Researcher: The target is an S9 family peptidase from Bacteroidota: MKKCYSLYFILCSILSFSQESKLREYSYKAPHYCESINLLKDGTFKYYKKTEFLKEEIFGNWQLRNDTILVLDSSPQRSRLVVNESLKRGKKIVFHVKDSQGNPFNYYLYTVYNQKDTIIYKDQFEKTIIKNRPSAFYIISSEGQRSPVYDLKSKKSNFFDIRFERQRTFENEQWKFAGSKIIPLGLDGKYSNYQLK

The starting minibinder is: MKKELTPPERYSKVIDQAYEAIEEVLKEKGLSLKDLKFFSVQVIAEDGTVRSALAPLPPPSEIGERARLRIRFRVKGKSYELIVPLKPLN

A model of the two together, with the target as the first chain:
């Protein structure tokens, strides 16, 4: 009796969801590259992008402006940079950098000294070792994702275990819309020369 | 006439070349791509400029005939770096 009710509710939910869930899916695919956006009838969207180095699933709200501009807005969910400071044996200052899935990636480390002097460690991968303790730092991935600035909390820590969530955020971002296709905006703020169809 | 490749299409060709180079190294060591957990790829232009594989690449005339790929990967706890010639992308 309980299992029959559960299956009945699940079946009804699936049918209702299928009937009301999608307005249209737009996608672009190439080997090793998939990007799509589902515009849902309830005014929400689901954005998906997968490369060999990154997988993104982003949710938010969409609206059309003048039938030619697709406006996308996603909510920030949490800090994109998580840092655990510790004191390890030795005098070296170590940054151990991974993404939210625990994978290393190519990044630039920006270290800030005395609130104005910045030293840049280019083309880093997984680990950066430096001699002088900065007051703050931030990370820019080679793909252009910029982390928040992190102000060091401890005066004694020399080991920074870092996780950077490289997921894109849409903040009322405007894409071109032509009904049958969408021209996305890249991370560089320029319209792409490819289309989602 | 020829259509210019989009940045995702150029990326795809760079990734194919990276897998080819990694696989050659792994076969020599008795390993396969199944042992590969992750890798990264950068394009080094003839003038030494380093770009992400996903960044807009300059036209072939600007990237140069001597452009290279820098491939970093880890297999079974051991790190590798390869620098190989970039094959044509067009």
């Amino acid at each position: 009796m309980k299992k029959c009710y559960s299956l009945y509710f699940i079946l009804c939910s699936i049918l209702s969801f299928s009937q009301e869930s999608k307005l249209r899916e737009y996608s672009y695919k190439a080997p090793h590259y998939c990007e799509s956006i589902n515009l849902l009838k309830d005014g929400t969207f689901k954005y998906y992008k997968k490369t060999e180095f990154l997988k993104e699933e982003i949710f938010g709200n969409w609206q059309l402006r003048n039938d030619t501009i697709l406006v996308l807005d996603s909510s920030p969910q949490r800090s994109r940079l998580v840092v655990n400071e510790s004191l390890k044996r030795g005098k070296k200052i170590v940054f151990h950098v991974k993404d939210s899935q625990g994978n290393p990636f190519n990044y630039y480390l920006y270290t800030v000294y005395n609130q104005k002097d910045t030293i840049i460690y280019k083309d880093q991968f997984e680990k950066t070792i430096i001699k002088n303790r900065p007051s703050a730092f931030y990370i820019i991935s080679s793909e252009g994702q910029r982390s928040p600035v992190y102000d060091l909390k401890s005066k004694k820590s020399n080991f920074f275990d870092i996780r950077f969530e490289r997921q894109r955020t849409f903040e009322n971002e405007q894409w071109k819309f032509a009904g049958s296709k969408i021209i996305p905006l890249g991370l560089d703020g320029k319209y792409s020369n490819y289309q989602l169809k | 006439m020829k259509k210019e490749l989009t940045p995702p299409e150029r990326y795809s060709k760079v990734i194919d070349q990276a897998y080819e180079a990694i696989e050659e190294v792994l076969k020599e060591k008795g390993l396969s791509l199944k042992d590969l957990k992750f890798f990264s790829v950068q394009v080094i232009a003839e003038d030494g400029t380093v770009r992400s594989a996903l960044a807009p690449l300059p036209p072939p005339s600007e990237i140069g005939e001597r452009a290279r790929l820098r491939i970093r990967f880890r297999v079974k706890g051991k790190s590798y770096e390869l620098i190989v010639p970039l094959k044509p992308l067009n």

Modeller: All structures and binding effects discussed here are computed predictions, not measurements.

Researcher: Would the binder replacements T6S+L54K hurt how it sticks to the target?

Modeller: Yes, they are predicted to hurt. Binder loop residue T6 hydrogen-bonds to target Y28, while L54, in another loop, rests against target T51 and E143. The variant has no reliable modelled placement, so its contacts are unknown. The starting design remains the current lead.

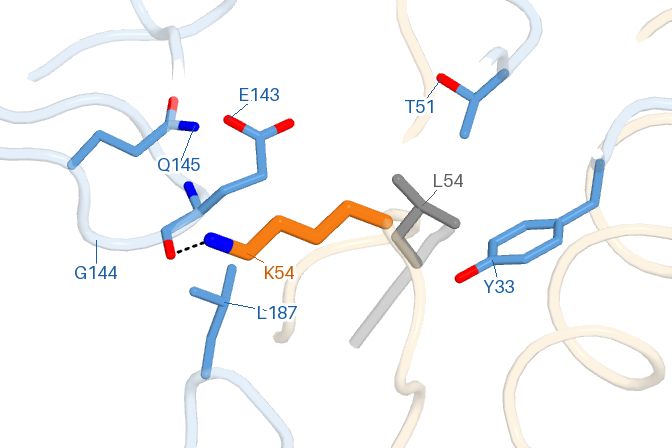
L54K near target T51 and E143, with the old side chain gray, the new one orange and target residues blue. Here and below, any dashes link polar atoms that lie close in one sampled model; a bond that most other predictions lack is treated as absent in the text.

Researcher: Does I15K+Y19F outperform the current lead?

Modeller: No, it is predicted to underperform badly. Both first-helix positions lie against target H32 and E52. Lysine puts charge where isoleucine offers nonpolar packing, and phenylalanine lacks the hydroxyl for bonding to target E52. Either could matter, but no dependable complex emerges.

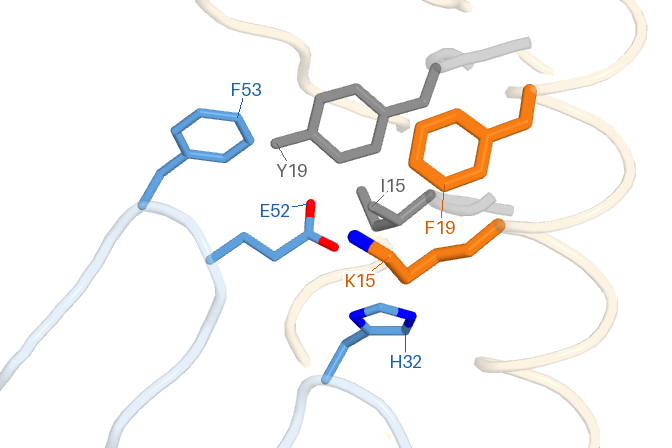
I15K+Y19F beside target H32, E52 and F53.

Researcher: Predict the consequence of S12M+S52N for target engagement.

Modeller: Probably weaker engagement. Binder S12, on the first helix, hydrogen-bonds to the backbone of target P31, which methionine's side chain cannot do. Binder S52, on the second strand, touches target S142. The new contacts are unresolved.

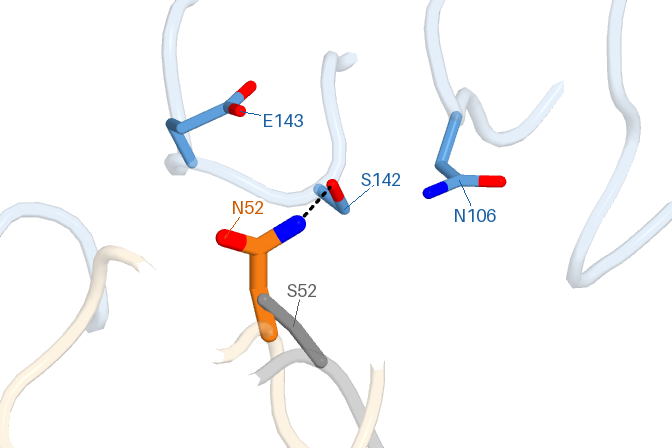
S52N near target N106, S142 and E143.

Researcher: After S12Y+Q42K, does binding go down?

Modeller: Yes, predicted binding falls sharply. Tyrosine may crowd target P31, and lysine puts charge on the binder's first strand where glutamine meets target N106. Without a trustworthy structure, both explanations are tentative.

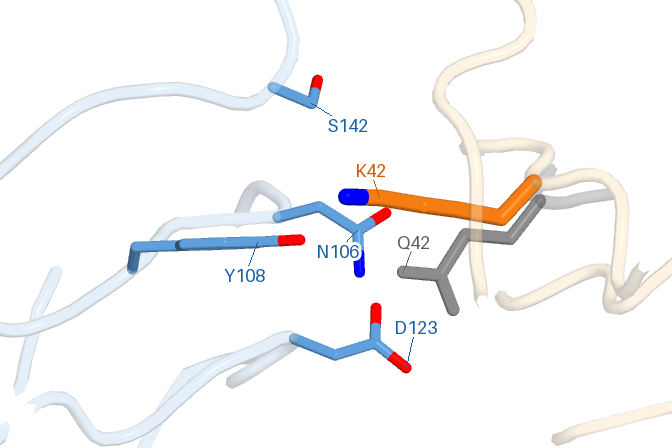
Q42K near target N106, Y108, D123 and S142.

Researcher: Is Y11K+Y19N predicted to be the better binder?

Modeller: No, far worse. Binder Y11, on the first helix, nestles among target H32, Y33, T51 and F53 and bonds to the target E52 backbone. Removing both aromatic rings plausibly strips away packing, though the new arrangement is uncertain.

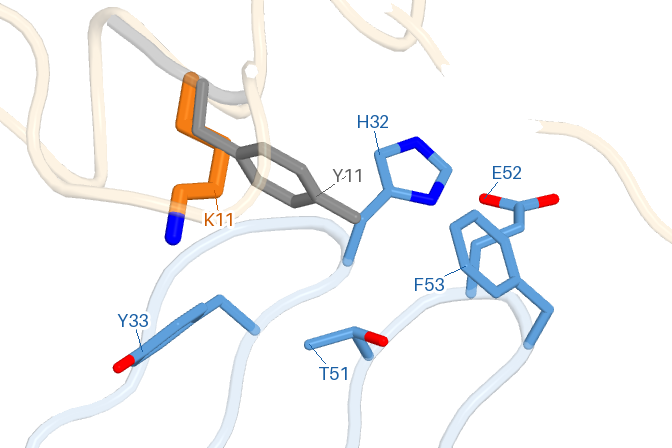
Y11K among target H32, Y33, T51, E52 and F53.

Researcher: What does I15N+V41Y do to affinity?

Modeller: It greatly lowers predicted affinity. Binder I15 and first-strand V41 both touch target F53. Asparagine may be too polar and tyrosine too bulky beside that ring, but the variant cannot be placed confidently.

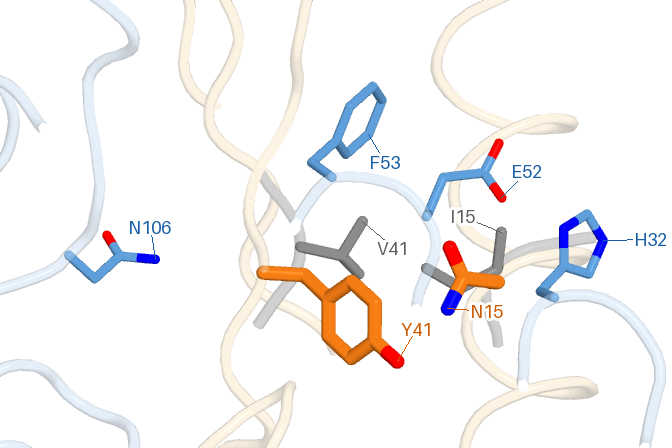
I15N+V41Y near target H32, E52, F53 and N106.

Researcher: Would S12M+V50K hurt binding?

Modeller: Yes, it is predicted to hurt badly. Serine's bond to target P31 is again forfeited, and binder V50, on the second strand, originally touches target D123. Lysine might seem suited to that acid, but no reliable structure supports a pairing.

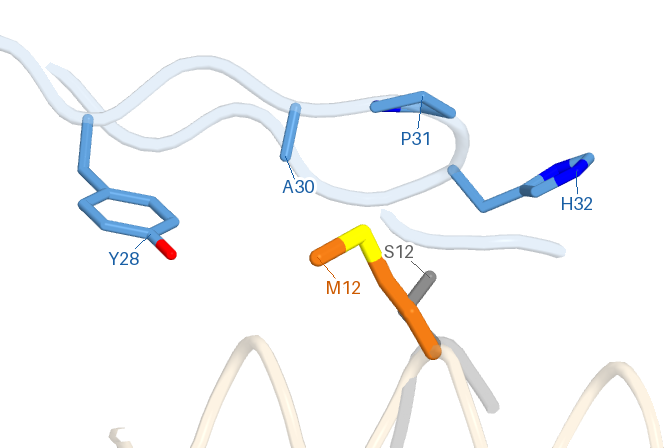
S12M near target Y28, P31 and H32.

Researcher: Does F39M+S40E outperform the current lead?

Modeller: Yes, by a wide predicted margin. On the binder's first strand, M39 keeps phenylalanine's contact with target F53 but leaves target E52. Where serine bonds only to target N106, E40 bonds to that residue's backbone and target S142, touches target F105, and forms a salt bridge with target R166.

Glutamate's reach and charge plausibly outweigh repulsion from nearby target E143, although this step isolates neither replacement. Both carry forward.

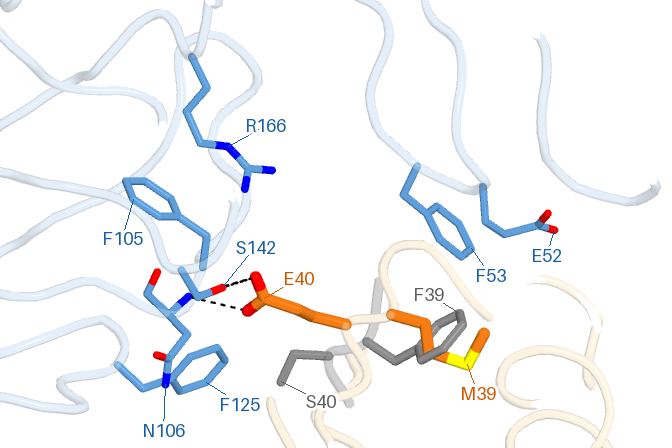
F39M+S40E with target F53, F105, N106, S142 and R166.

Researcher: What should P7F+I15N mean for engagement?

Modeller: Probably much weaker engagement. At the start of the binder's first helix, F7 gains packing against target Y33 and Y194 and a backbone bond to target N193, where proline makes little contact. However, binder N15 only grazes target H32 and E52, suggesting that losing isoleucine's packing outweighs those gains.

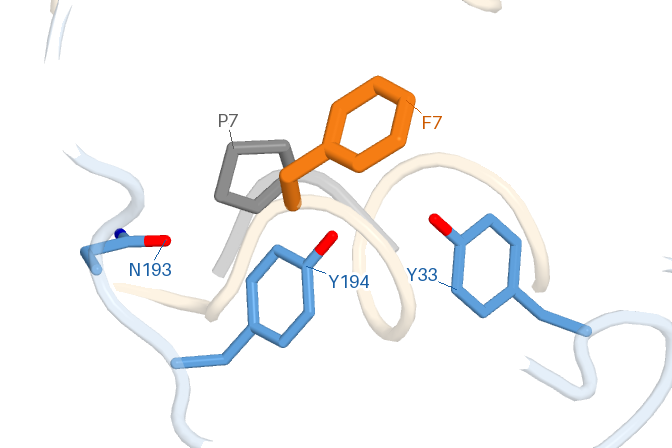
P7F beside target Y33, N193 and Y194.

Researcher: Does binding drop with S12W+K37Y?

Modeller: Yes, it is expected to drop. Tryptophan touches target P31 without serine's hydrogen bond, while the binder's first-strand position 37 stays peripheral. Binder E40 also loses its hold on target N106. Either loss could contribute.

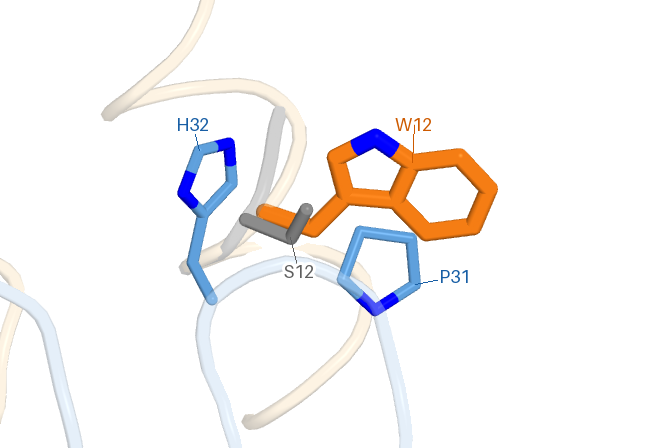
S12W beside target P31 and H32.

Researcher: Is S12A+P56T the better binder?

Modeller: No, it is predicted worse. Binder loop position 56 touches target D188 either way. Alanine still meets target P31 but loses the hydrogen bond, suggesting that smallness alone is insufficient, though losing proline's rigidity could also matter.

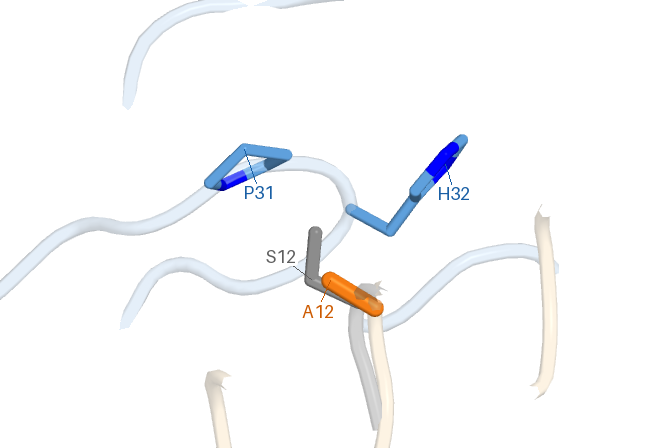
S12A beside target P31 and H32.

Researcher: How does T6W+Y11F affect affinity?

Modeller: Predicted affinity falls steeply. Tryptophan keeps threonine's contacts with target N193 and Y194 and adds target Q195. Phenylalanine preserves ring packing but loses the bond to the target E52 backbone. That points to the missing hydroxyl, without clearing tryptophan.

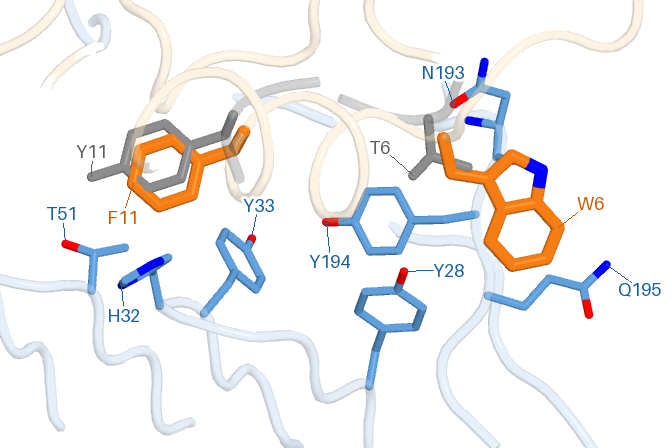
T6W+Y11F near target H32, Y33, T51, N193, Y194 and Q195.

Researcher: Would D16L+R70E weaken binding?

Modeller: Yes, the predicted loss is large. On the binder's first helix, leucine gives up aspartate's hydrogen bond to target H32. On its third strand, glutamate replaces arginine's salt bridge to target D123 with a probably repulsive meeting of negative charges.

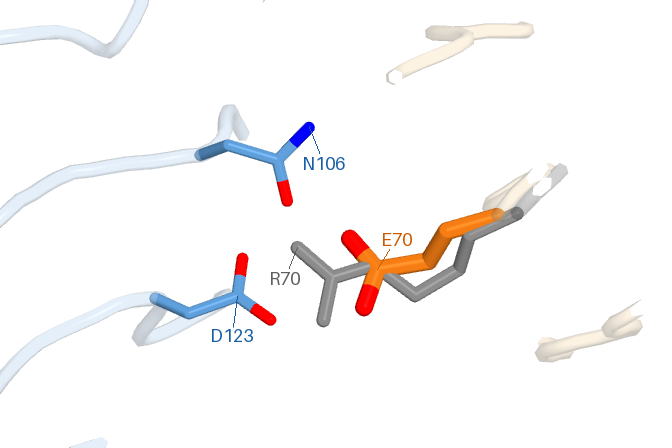
R70E near target N106 and D123.

Researcher: Does P7Q+R10Q outperform the current lead?

Modeller: Yes, it is predicted to bind better. Binder Q7 and L5 gain backbone bonds to target N193, and binder Y11 regains contact with target Y33. Position 10, on the binder's first helix, has no lasting contact before or after.

Removing proline may free the backbone. Yet P7F+I15N makes those bonds too, so they are no guarantee, and R10Q may contribute. Both glutamines join the current lead.

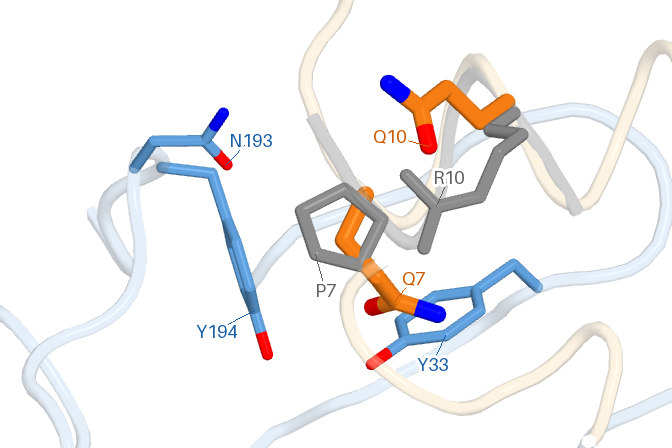
P7Q+R10Q with target Y33, N193 and Y194.

Researcher: Predict the effect of Y19Q+L36F on engagement.

Modeller: Probably no real change. Glutamine loses tyrosine's bond to target E52, and binder loop position 36 leaves target F53. Binder Y11 and F38 pick up contacts with that ring, perhaps compensating. The current lead stays.

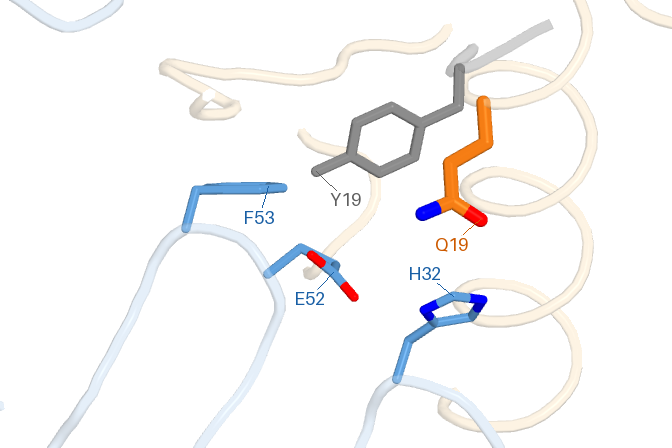
Y19Q near target H32, E52 and F53.

Researcher: After S12V+F38Y, does binding go down?

Modeller: Yes, modelled binding drops greatly. Valine loses serine's bond and scarcely reaches target P31. On the binder's first strand, Y38 gains a bond to the target P104 backbone but leaves target F125. The links from binder D16 to target H32 and binder E40 to target R166 also vanish, probably adding to the cost.

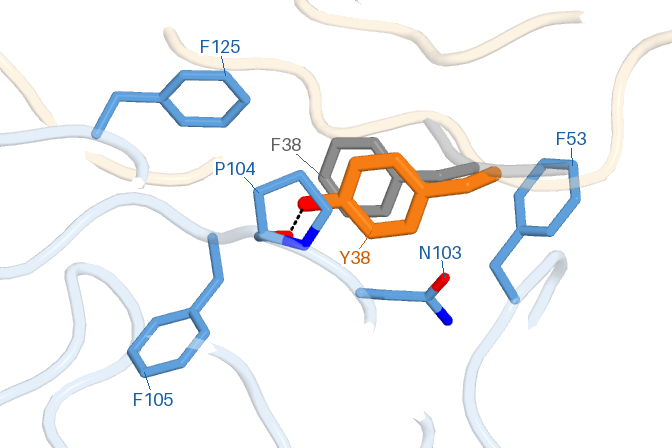
F38Y near target N103, P104 and F125.

Researcher: Which design is best overall?

Modeller: The one carrying F39M+S40E and P7Q+R10Q, predicted to bind far better than the start, with a confidently modelled interface: MKKELTQPEQYSKVIDQAYEAIEEVLKEKGLSLKDLKFMEVQVIAEDGTVRSALAPLPPPSEIGERARLRIRFRVKGKSYELIVPLKPLN

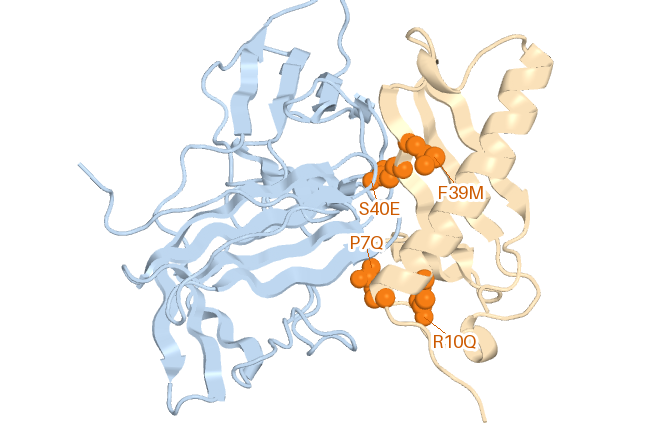
The final complex, with the target pale blue, the binder pale orange and side chains changed from the start as orange spheres.

Researcher: What does this target want from a binder?

Modeller: The predictions favor a helix that combines packing with precise hydrogen bonds. Binder Y11 and S12 offer hydroxyls to the backbones of target E52 and P31, binder I15 supplies nonpolar bulk, and binder D16 bonds to target H32. Glutamines suit binder positions 7 and 10, with the nearby backbone meeting target N193. Binder Y19 appears more negotiable.

On the strands, they favor binder M39 against target F53, binder F38 against target P104 and F125, and complementary charges: binder E40, R70 and R74 facing target R166, D123 and E126, respectively.

They disfavor replacing binder S12 or Y11, making position 15 polar, or putting an acid at position 70, and extra contacts elsewhere do not reliably repay those losses. Because every step pairs replacements, these preferences for individual positions remain inferences.